# Nanobody replacements at the surface of TonB

The target is the energy transducer TonB from Desulfomicrobium.

Target sequence: MPEYPREARRLGKDGTVVLKLSLDAAGKVEAVEVLESAGYGMDESASIAAKFSRFSPARAGGRPVPCQVILPVRFSLR

Starting nanobody, numbered sequentially along the chain: QVQLQESGGGLVQAGGSLRLSCAASGRTFSIDAMGWFRQAPGKEREFVAAISVSSGITNYADSVKGRFTISRDNAKNTVYLQMNSLKPEDTAVYYCAAVVQLEDGLFIIYWGQGTQVTVSS

Structure prediction before any mutation:
Amino acid sequence: MPEYPREARRLGKDGTVVLKLSLDAAGKVEAVEVLESAGYGMDESASIAAKFSRFSPARAGGRPVPCQVILPVRFSLR
Amino acid sequence: QVQLQESGGGLVQAGGSLRLSCAASGRTFSIDAMGWFRQAPGKEREFVAAISVSSGITNYADSVKGRFTISRDNAKNTVYLQMNSLKPEDTAVYYCAAVVQLEDGLFIIYWGQGTQVTVSS
């Protein structure tokens, strides 16, 4: 989903952005925090993509619950 | 707290161009990103393009890359979607969206009412 940033592509930079997402019980993203930065616009690209995404909700005993998810977002030109 | 008004939709022939605008008003100082989604009849709303307010970084859906360009007015709070080489499959209601940053990393998304784009063959 996240697009490779143009500056990162131009400079041949790869990287991994690690996000912490807070999800509500419907799987809607309510918060995004960058835990590990990759720079070169990758953090912003990953964060914007996450903010516009919907995820499957977590479940406890079969019912959906809010949760936090650690999401590594890998940018690789290969 | 944020109102979004789309404009620029209409009827255009295949191969043509159209430029959509979205003006944000209200408490706009917290807008982090703006973007466009579209929804064709009987389909789910799909992502089209987004732009970061602070960095200008853009994202596009694969189906529109090379044909559509999102941009933001240097002054602020208005984004544009330049749509070139339009195809009948681009026919949809186009919705503007704004990500508003809240405290503690929280955010909400505001949506416009939509503008119809119809591409005839």

Every structure and every effect on binding described here was computed, and none was measured.

## Round 1

The starting nanobody, the first template, received glutamate in place of Ile57 in CDR2 and isoleucine in place of Leu106 in CDR3. Ile57 had rested against TonB's Gly41 and Ser45, and Leu106 against its Ala31.

Computed binding went down sharply, and the template was kept. No reliable complex emerged. A charge may suit position 57 poorly, so near TonB's Glu44, though either replacement could have been responsible.

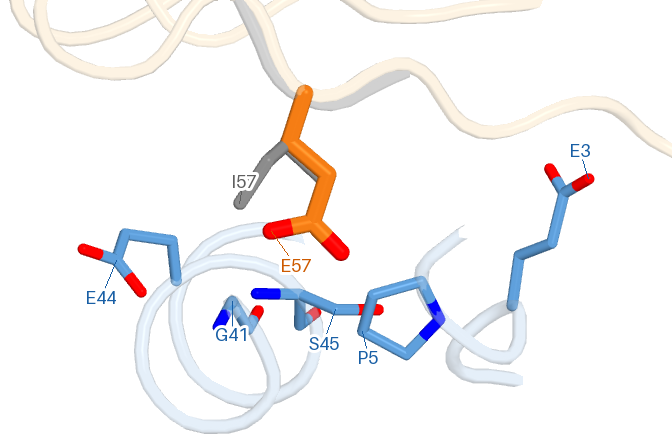
Glutamate in place of Ile57, overlaid on the template's pose near TonB's Gly41, Glu44 and Ser45, with the old side chain gray, the new one orange and target residues blue. The close-ups each come from a single predicted structure, whose polar contacts are dashed; only those that persist from model to model count as bonds in the text.

## Round 2

CDR3 took histidine in place of Gly105 and arginine in place of Leu106. The glycine's backbone had hydrogen-bonded to that of TonB's Val32, while the leucine lay against the target's Ala31.

Predicted affinity increased greatly, and this variant became the template. His105 preserved the backbone bond and added packing against TonB's Glu33, while Arg106 still met Ala31. The added contact and a positive charge near the target's Glu30 and Glu33 may both have helped.

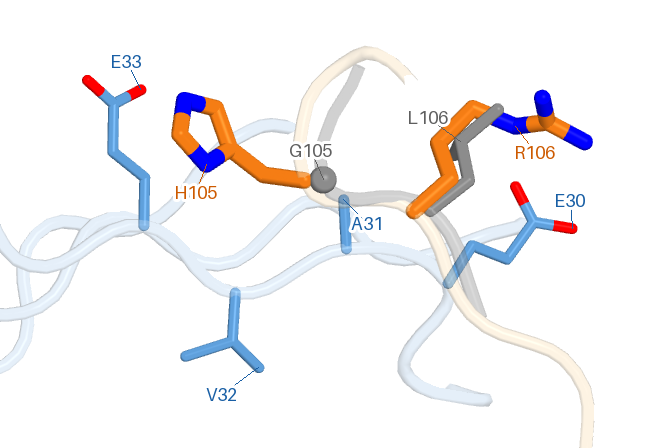
Histidine in place of Gly105 and arginine in place of Leu106, beside TonB's Glu30 through Glu33.

## Round 3

Tyrosine in place of Asn59 accompanied isoleucine in place of Phe107. Asn59, in CDR2, had hydrogen-bonded to TonB's Glu3 and Ser45. Phe107, in CDR3, had nestled against the target's Val29, Glu30, Ala31 and Lys51, with a backbone bond to Glu30.

The pair was predicted to be severely damaging and was dropped. The variant could not be placed with confidence. Isoleucine probably cannot fill the space of a flat ring, and tyrosine may be too large for the asparagine's site.

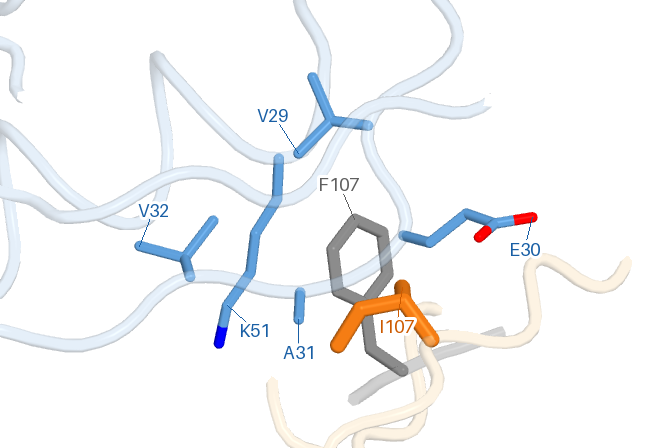
Isoleucine in place of Phe107, overlaid on the template's pose near TonB's Val29, Ala31 and Lys51.

## Round 4

This round put glutamate in place of Asp104, which had grazed TonB's Ala31, and tyrosine in place of Phe107, the ring against the target's Val29 through Ala31 and Lys51.

Computed binding fell steeply, leaving the template unchanged. Glu104 made no lasting contact. Tyr107 kept the Glu30 backbone bond and both touched and hydrogen-bonded to Lys51, but lost its other packing. The nanobody's Ser52 gained contact with TonB's Ile48, while its Gln101, Ile57 and Arg106 let go of Lys51, Gly41 and Ala31, respectively. One new hydrogen bond apparently could not offset those losses.

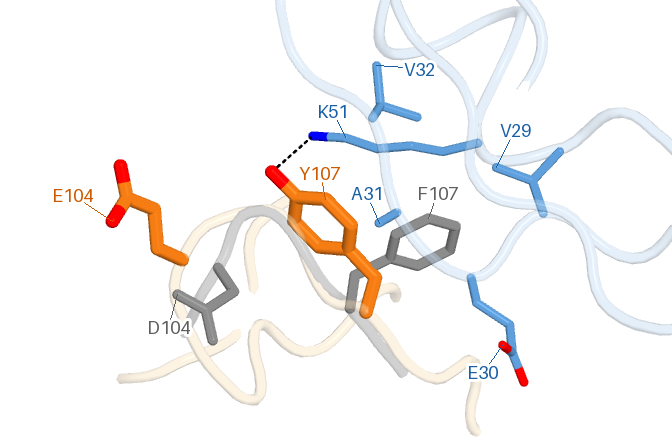
Tyrosine in place of Phe107 and glutamate in place of Asp104, near TonB's Val29, Ala31 and Lys51.

## Round 5

Tyrosine in place of Phe107 came next with glutamate in place of Arg106. Both old residues had leaned on TonB's Ala31, the ring also reaching Val29, Glu30 and Lys51.

Predicted affinity decreased greatly, so neither was retained. Yet the packing survived, and Tyr107 added hydrogen bonds to the target's Val29 backbone and Lys51. The contacts do not explain the loss, although Glu106 might be repelled by TonB's nearby glutamates.

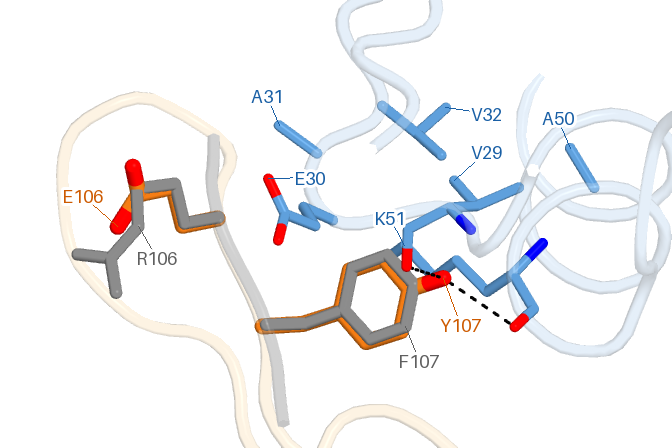
Tyrosine in place of Phe107 and glutamate in place of Arg106, near TonB's Val29 through Val32 and Lys51.

## Round 6

Isoleucine went in place of Ala97, which had brushed TonB's Phe52 from the base of CDR3, and tyrosine in place of Phe107, wedged between the target's Val29 and Lys51.

The combination was predicted to be highly damaging, and the template stood. No dependable pose was found. Tyrosine had now fared badly with different partners, suggesting that its hydroxyl suits this site poorly.

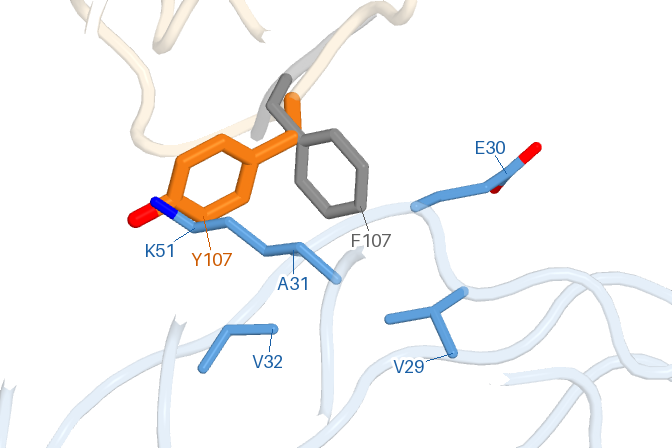
Tyrosine in place of Phe107, overlaid on the template's pose near TonB's Val29, Ala31 and Lys51.

## Round 7

The nanobody received asparagine in place of Ser52, a CDR2 residue skimming TonB's Ile48, and valine in place of Phe107, which covered the target's Val29 through Ala31.

Computed binding went far down, and both were discarded. With the pose uncertain, one can only infer that valine left a gap or asparagine crowded the target's helix.

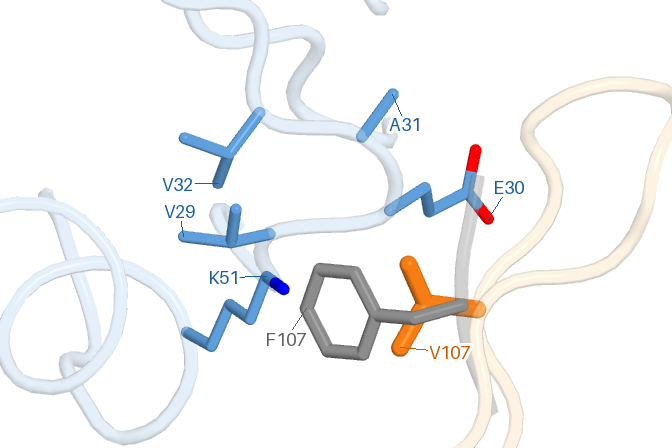
Valine in place of Phe107, overlaid on the template's pose near TonB's Val29, Ala31 and Lys51.

## Round 8

Alanine in place of Asn59 was combined with tyrosine in place of His105. The asparagine had bonded to TonB's Glu3 and Ser45, and the histidine had engaged its Val32 and Glu33.

Predicted affinity decreased, and the template remained. Tyr105 reproduced the histidine's contacts, whereas Ala59 scarcely reached Glu3. The missing hydrogen bonds offer the more visible explanation.

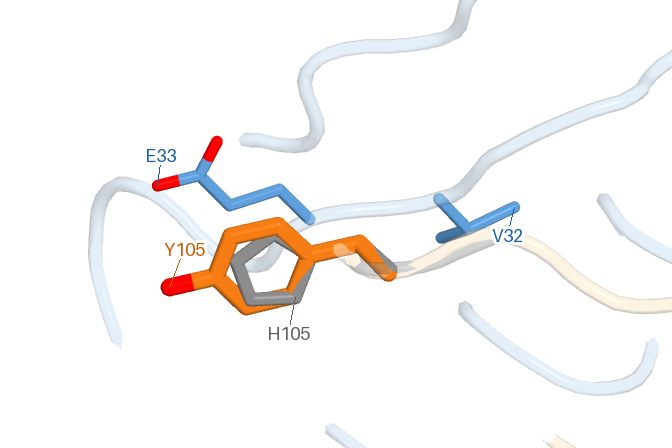
Tyrosine in place of His105, beside TonB's Val32 and Glu33.

## Round 9

CDR3 received tryptophan in place of Gln101 and isoleucine in place of Phe107. Both old residues had met TonB's Lys51, the glutamine through a hydrogen bond and the ring through packing.

These replacements were predicted to be very damaging and were set aside. No convincing complex formed, perhaps because they disturbed both the polar and nonpolar contacts around that lysine.

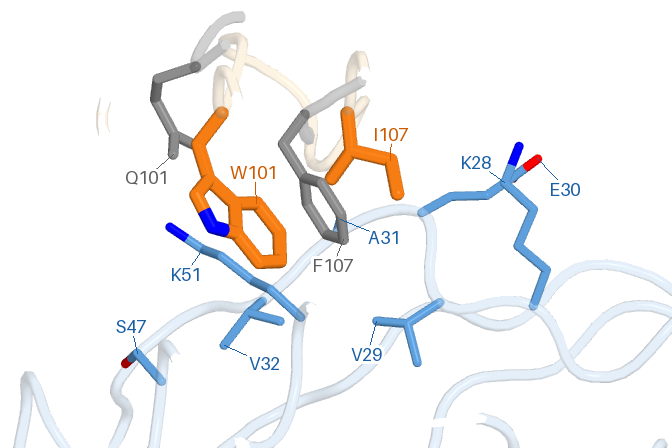
Isoleucine in place of Phe107 and tryptophan in place of Gln101, overlaid on the template's pose near TonB's Val29 and Lys51.

## Round 10

Valine in place of Ser55, a CDR2 residue just reaching TonB's Glu44, joined arginine in place of His105, which lay along the target's Val32 and Glu33.

Computed binding went down, so the template was retained. Val55 packed against Glu44, Arg105 added a salt bridge with Glu33 to the existing contacts, and the nanobody's Ser52 settled against TonB's Ile48. These gains leave the decline unexplained.

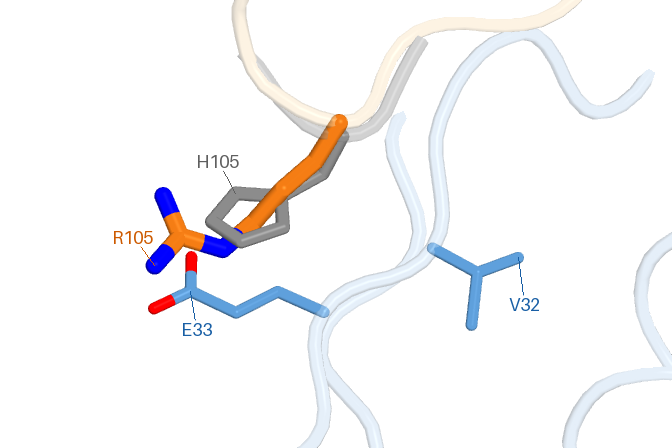
Arginine in place of His105, beside TonB's Val32 and Glu33.

## Round 11

Here asparagine stood in place of Ser55, at the edge of TonB's Glu44, and histidine in place of Phe107, the ring against the target's Val29, Ala31 and Lys51.

A large decrease in predicted affinity ruled the pair out. The binding arrangement was uncertain. Histidine is aromatic, but may be too small and polar to stand in for phenylalanine.

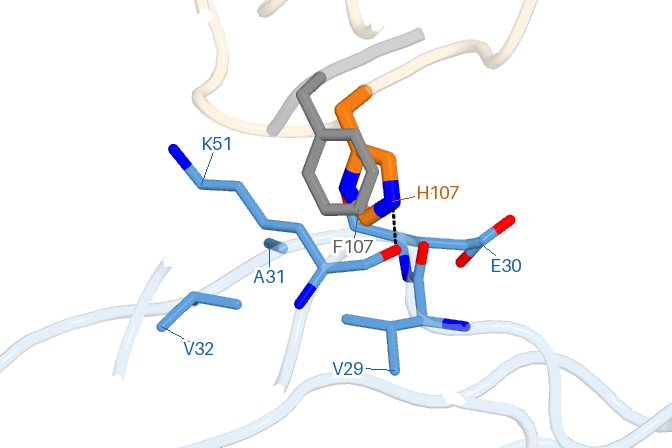
Histidine in place of Phe107, near TonB's Val29, Ala31 and Lys51.

## Round 12

CDR2 took glycine in place of Ser52 and alanine in place of Ser55. The serines had only brushed TonB's Ile48 and Glu44, respectively.

The pair was predicted to be advantageous and entered the template. Gly52 lightly touched both target residues, while the backbones of Ser54 and Ala55 hydrogen-bonded to Glu44. The framework's Lys65 also gained a salt bridge with TonB's Glu3. Smaller side chains probably let the loop present its backbone to the glutamate.

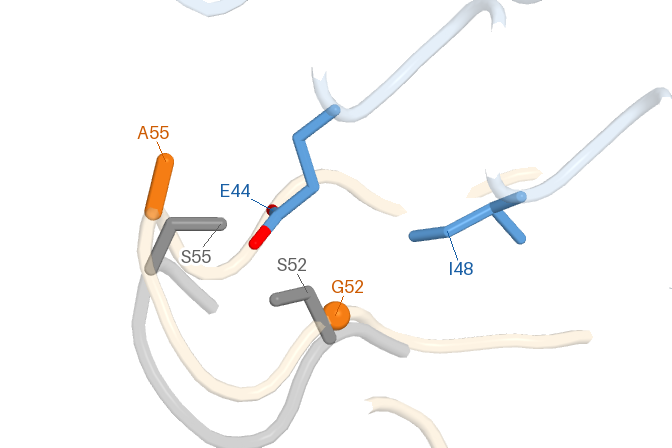
Glycine in place of Ser52 and alanine in place of Ser55, near TonB's Glu44 and Ile48.

## Round 13

Arginine in place of Gly52 was paired with phenylalanine in place of Arg106. The glycine had lain lightly against TonB's Glu44 and Ile48, and the arginine against its Glu30 and Ala31.

Computed binding dropped sharply, and neither was adopted. No trustworthy pose resulted. Position 52 may lack room for arginine, and losing the charge at 106 could also have mattered.

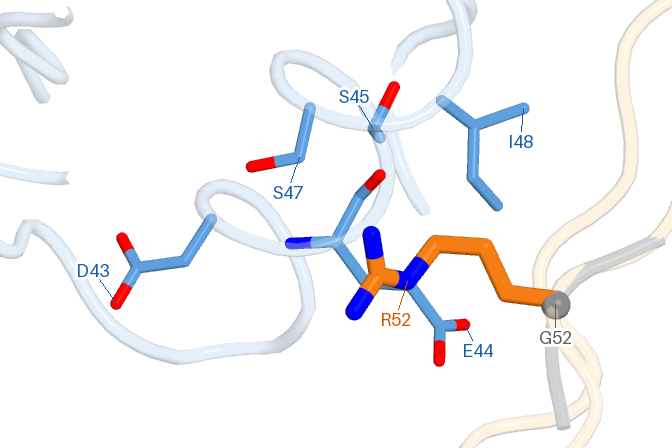
Arginine in place of Gly52, overlaid on the template's pose near TonB's Glu44 and Ile48.

## Round 14

CDR2 received valine in place of Ala50, which packed against TonB's Phe52, and tyrosine in place of Thr58, which grazed its Glu3.

Predicted affinity decreased substantially, and the template stayed. Val50 touched the target's Ile48 as well as Phe52, while Tyr58 still hardly reached Glu3. The nanobody shifted, however, and its Ser54 lost the bond to TonB's Glu44. Extra bulk may have pushed the loop out of position.

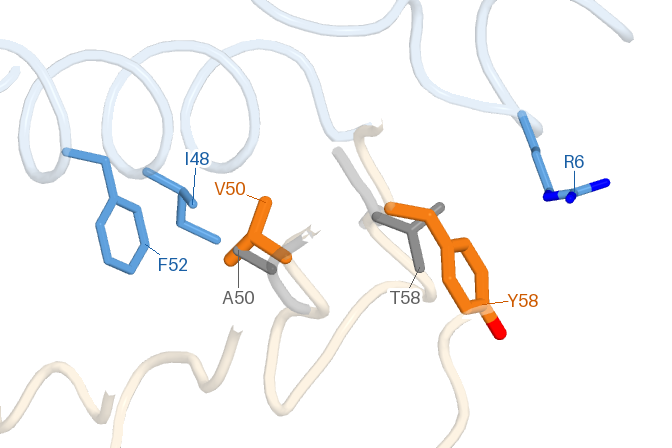
Valine in place of Ala50 and tyrosine in place of Thr58, with TonB's Arg6, Ile48 and Phe52.

## Round 15

This variant carried lysine in place of Gly52, close to TonB's Glu44 and Ile48, and histidine in place of Ser54, whose backbone bonded to Glu44.

It was predicted to be strongly damaging and was abandoned. The nanobody adopted a different pose in which neither new residue held the target. Room probably mattered more here than a charge complementary to Glu44.

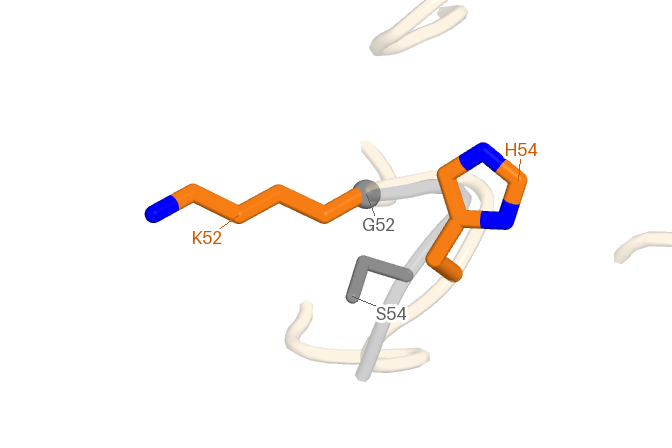
Lysine in place of Gly52 and histidine in place of Ser54, with the template overlaid on the new pose and no target residue close enough to draw.

## Round 16

Arginine went in place of Asp32 in CDR1, and serine in place of Phe107. The aspartate had formed a salt bridge with TonB's Lys51, against which the ring also packed.

Computed binding went down heavily, and the template was unchanged. No credible complex appeared. Arginine would be expected to repel the lysine, and serine to leave the ring's site largely empty.

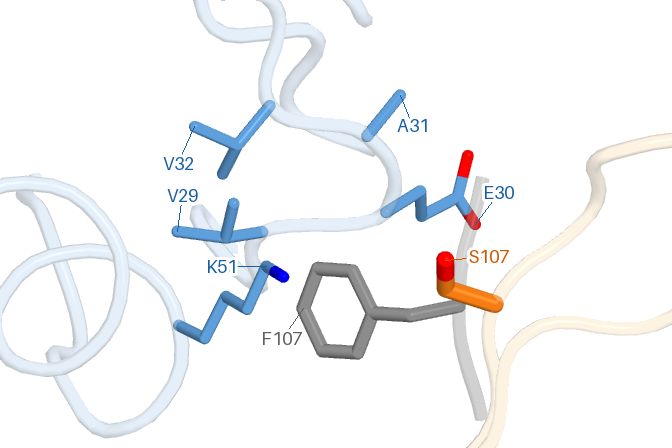
Serine in place of Phe107, overlaid on the template's pose near TonB's Val29, Ala31 and Lys51.

## Round 17

Glycine in place of His105 accompanied asparagine in place of Phe107. Together, the old residues had lined TonB's Val29 through Glu33, with backbone bonds to Val32 and Glu30.

Predicted affinity decreased markedly, so both were left behind. Gly105 merely brushed the target's Ala31, and Asn107 kept only the Glu30 bond. The nanobody's Ala33 and Val99 gained packing with TonB's Phe52 and Lys51, respectively, but Gln101 lost its hydrogen bond. Glycine had bonded to Val32 in the starting design, so the ring may help hold this stretch in register.

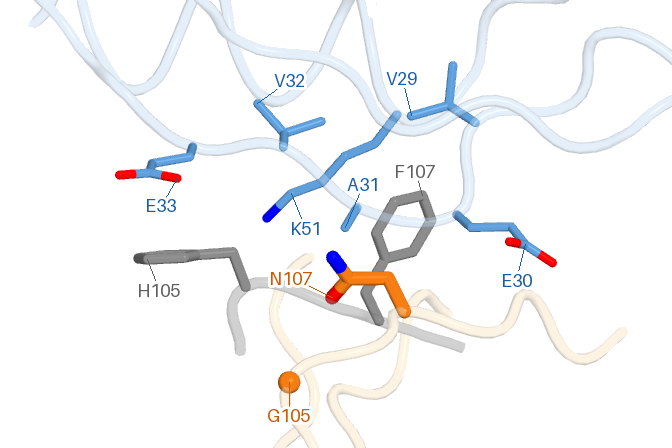
Asparagine in place of Phe107 and glycine in place of His105, along TonB's Val29 through Glu33 and Lys51.

## Round 18

Glutamine in place of Asp32, the salt-bridge partner of TonB's Lys51, came with isoleucine in place of Asn59, which now simply packed against the target's Glu3.

The pair was predicted to be damaging, and the template held. Ile59 touched TonB's Glu3 and Ile48, but Gln32 only skimmed its Glu44. The lost salt bridge plausibly outweighed the added packing.

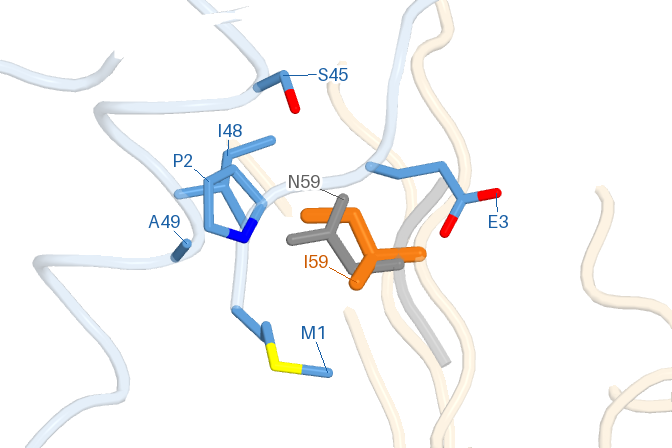
Isoleucine in place of Asn59, near TonB's Glu3, Ser45 and Ile48.

## The resulting design

The best design came from round 12 and carried Gly52, Ala55, His105 and Arg106. Its predicted affinity was far above that of the starting nanobody, and its interface was modelled with confidence.

Final sequence: QVQLQESGGGLVQAGGSLRLSCAASGRTFSIDAMGWFRQAPGKEREFVAAIGVSAGITNYADSVKGRFTISRDNAKNTVYLQMNSLKPEDTAVYYCAAVVQLEDHRFIIYWGQGTQVTVSS

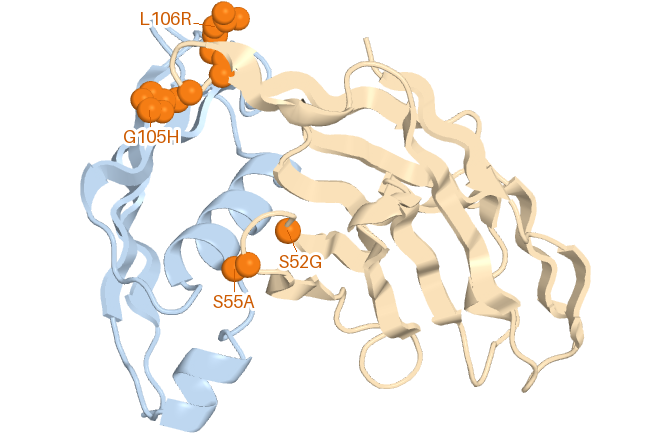
The whole final complex, with TonB pale blue, the nanobody pale orange and side chains that differ from the start as orange spheres.

## What this target wants

Because replacements always came in pairs, preferences at single positions are inferences. The predictions favor a CDR3 that pairs its backbone with TonB's Glu30 and Val32, with histidine at 105, arginine at 106 and phenylalanine at 107. Every variant lacking that phenylalanine had far lower computed binding, even with tyrosine. The target's Lys51 appears to want an acidic partner at nanobody position 32 and a hydrogen bond from Gln101.

In CDR2, the predictions favor small residues at 52 and 55, allowing the backbone of positions 54 through 57 to bond with TonB's Glu44. The nanobody's Ile57 packs alongside, while Asn59 and Lys65 meet the target's Glu3. Nonpolar side chains complete the interface: the nanobody's Phe37, Ala50, Val99 and Ile109 surround TonB's Phe52, and Ala33 meets its Ile48.

The models argue against added bulk at nanobody positions 50 and 52, acidic residues at 57 and 106, and giving up the charge at 32. An extra contact alone did not ensure higher predicted affinity.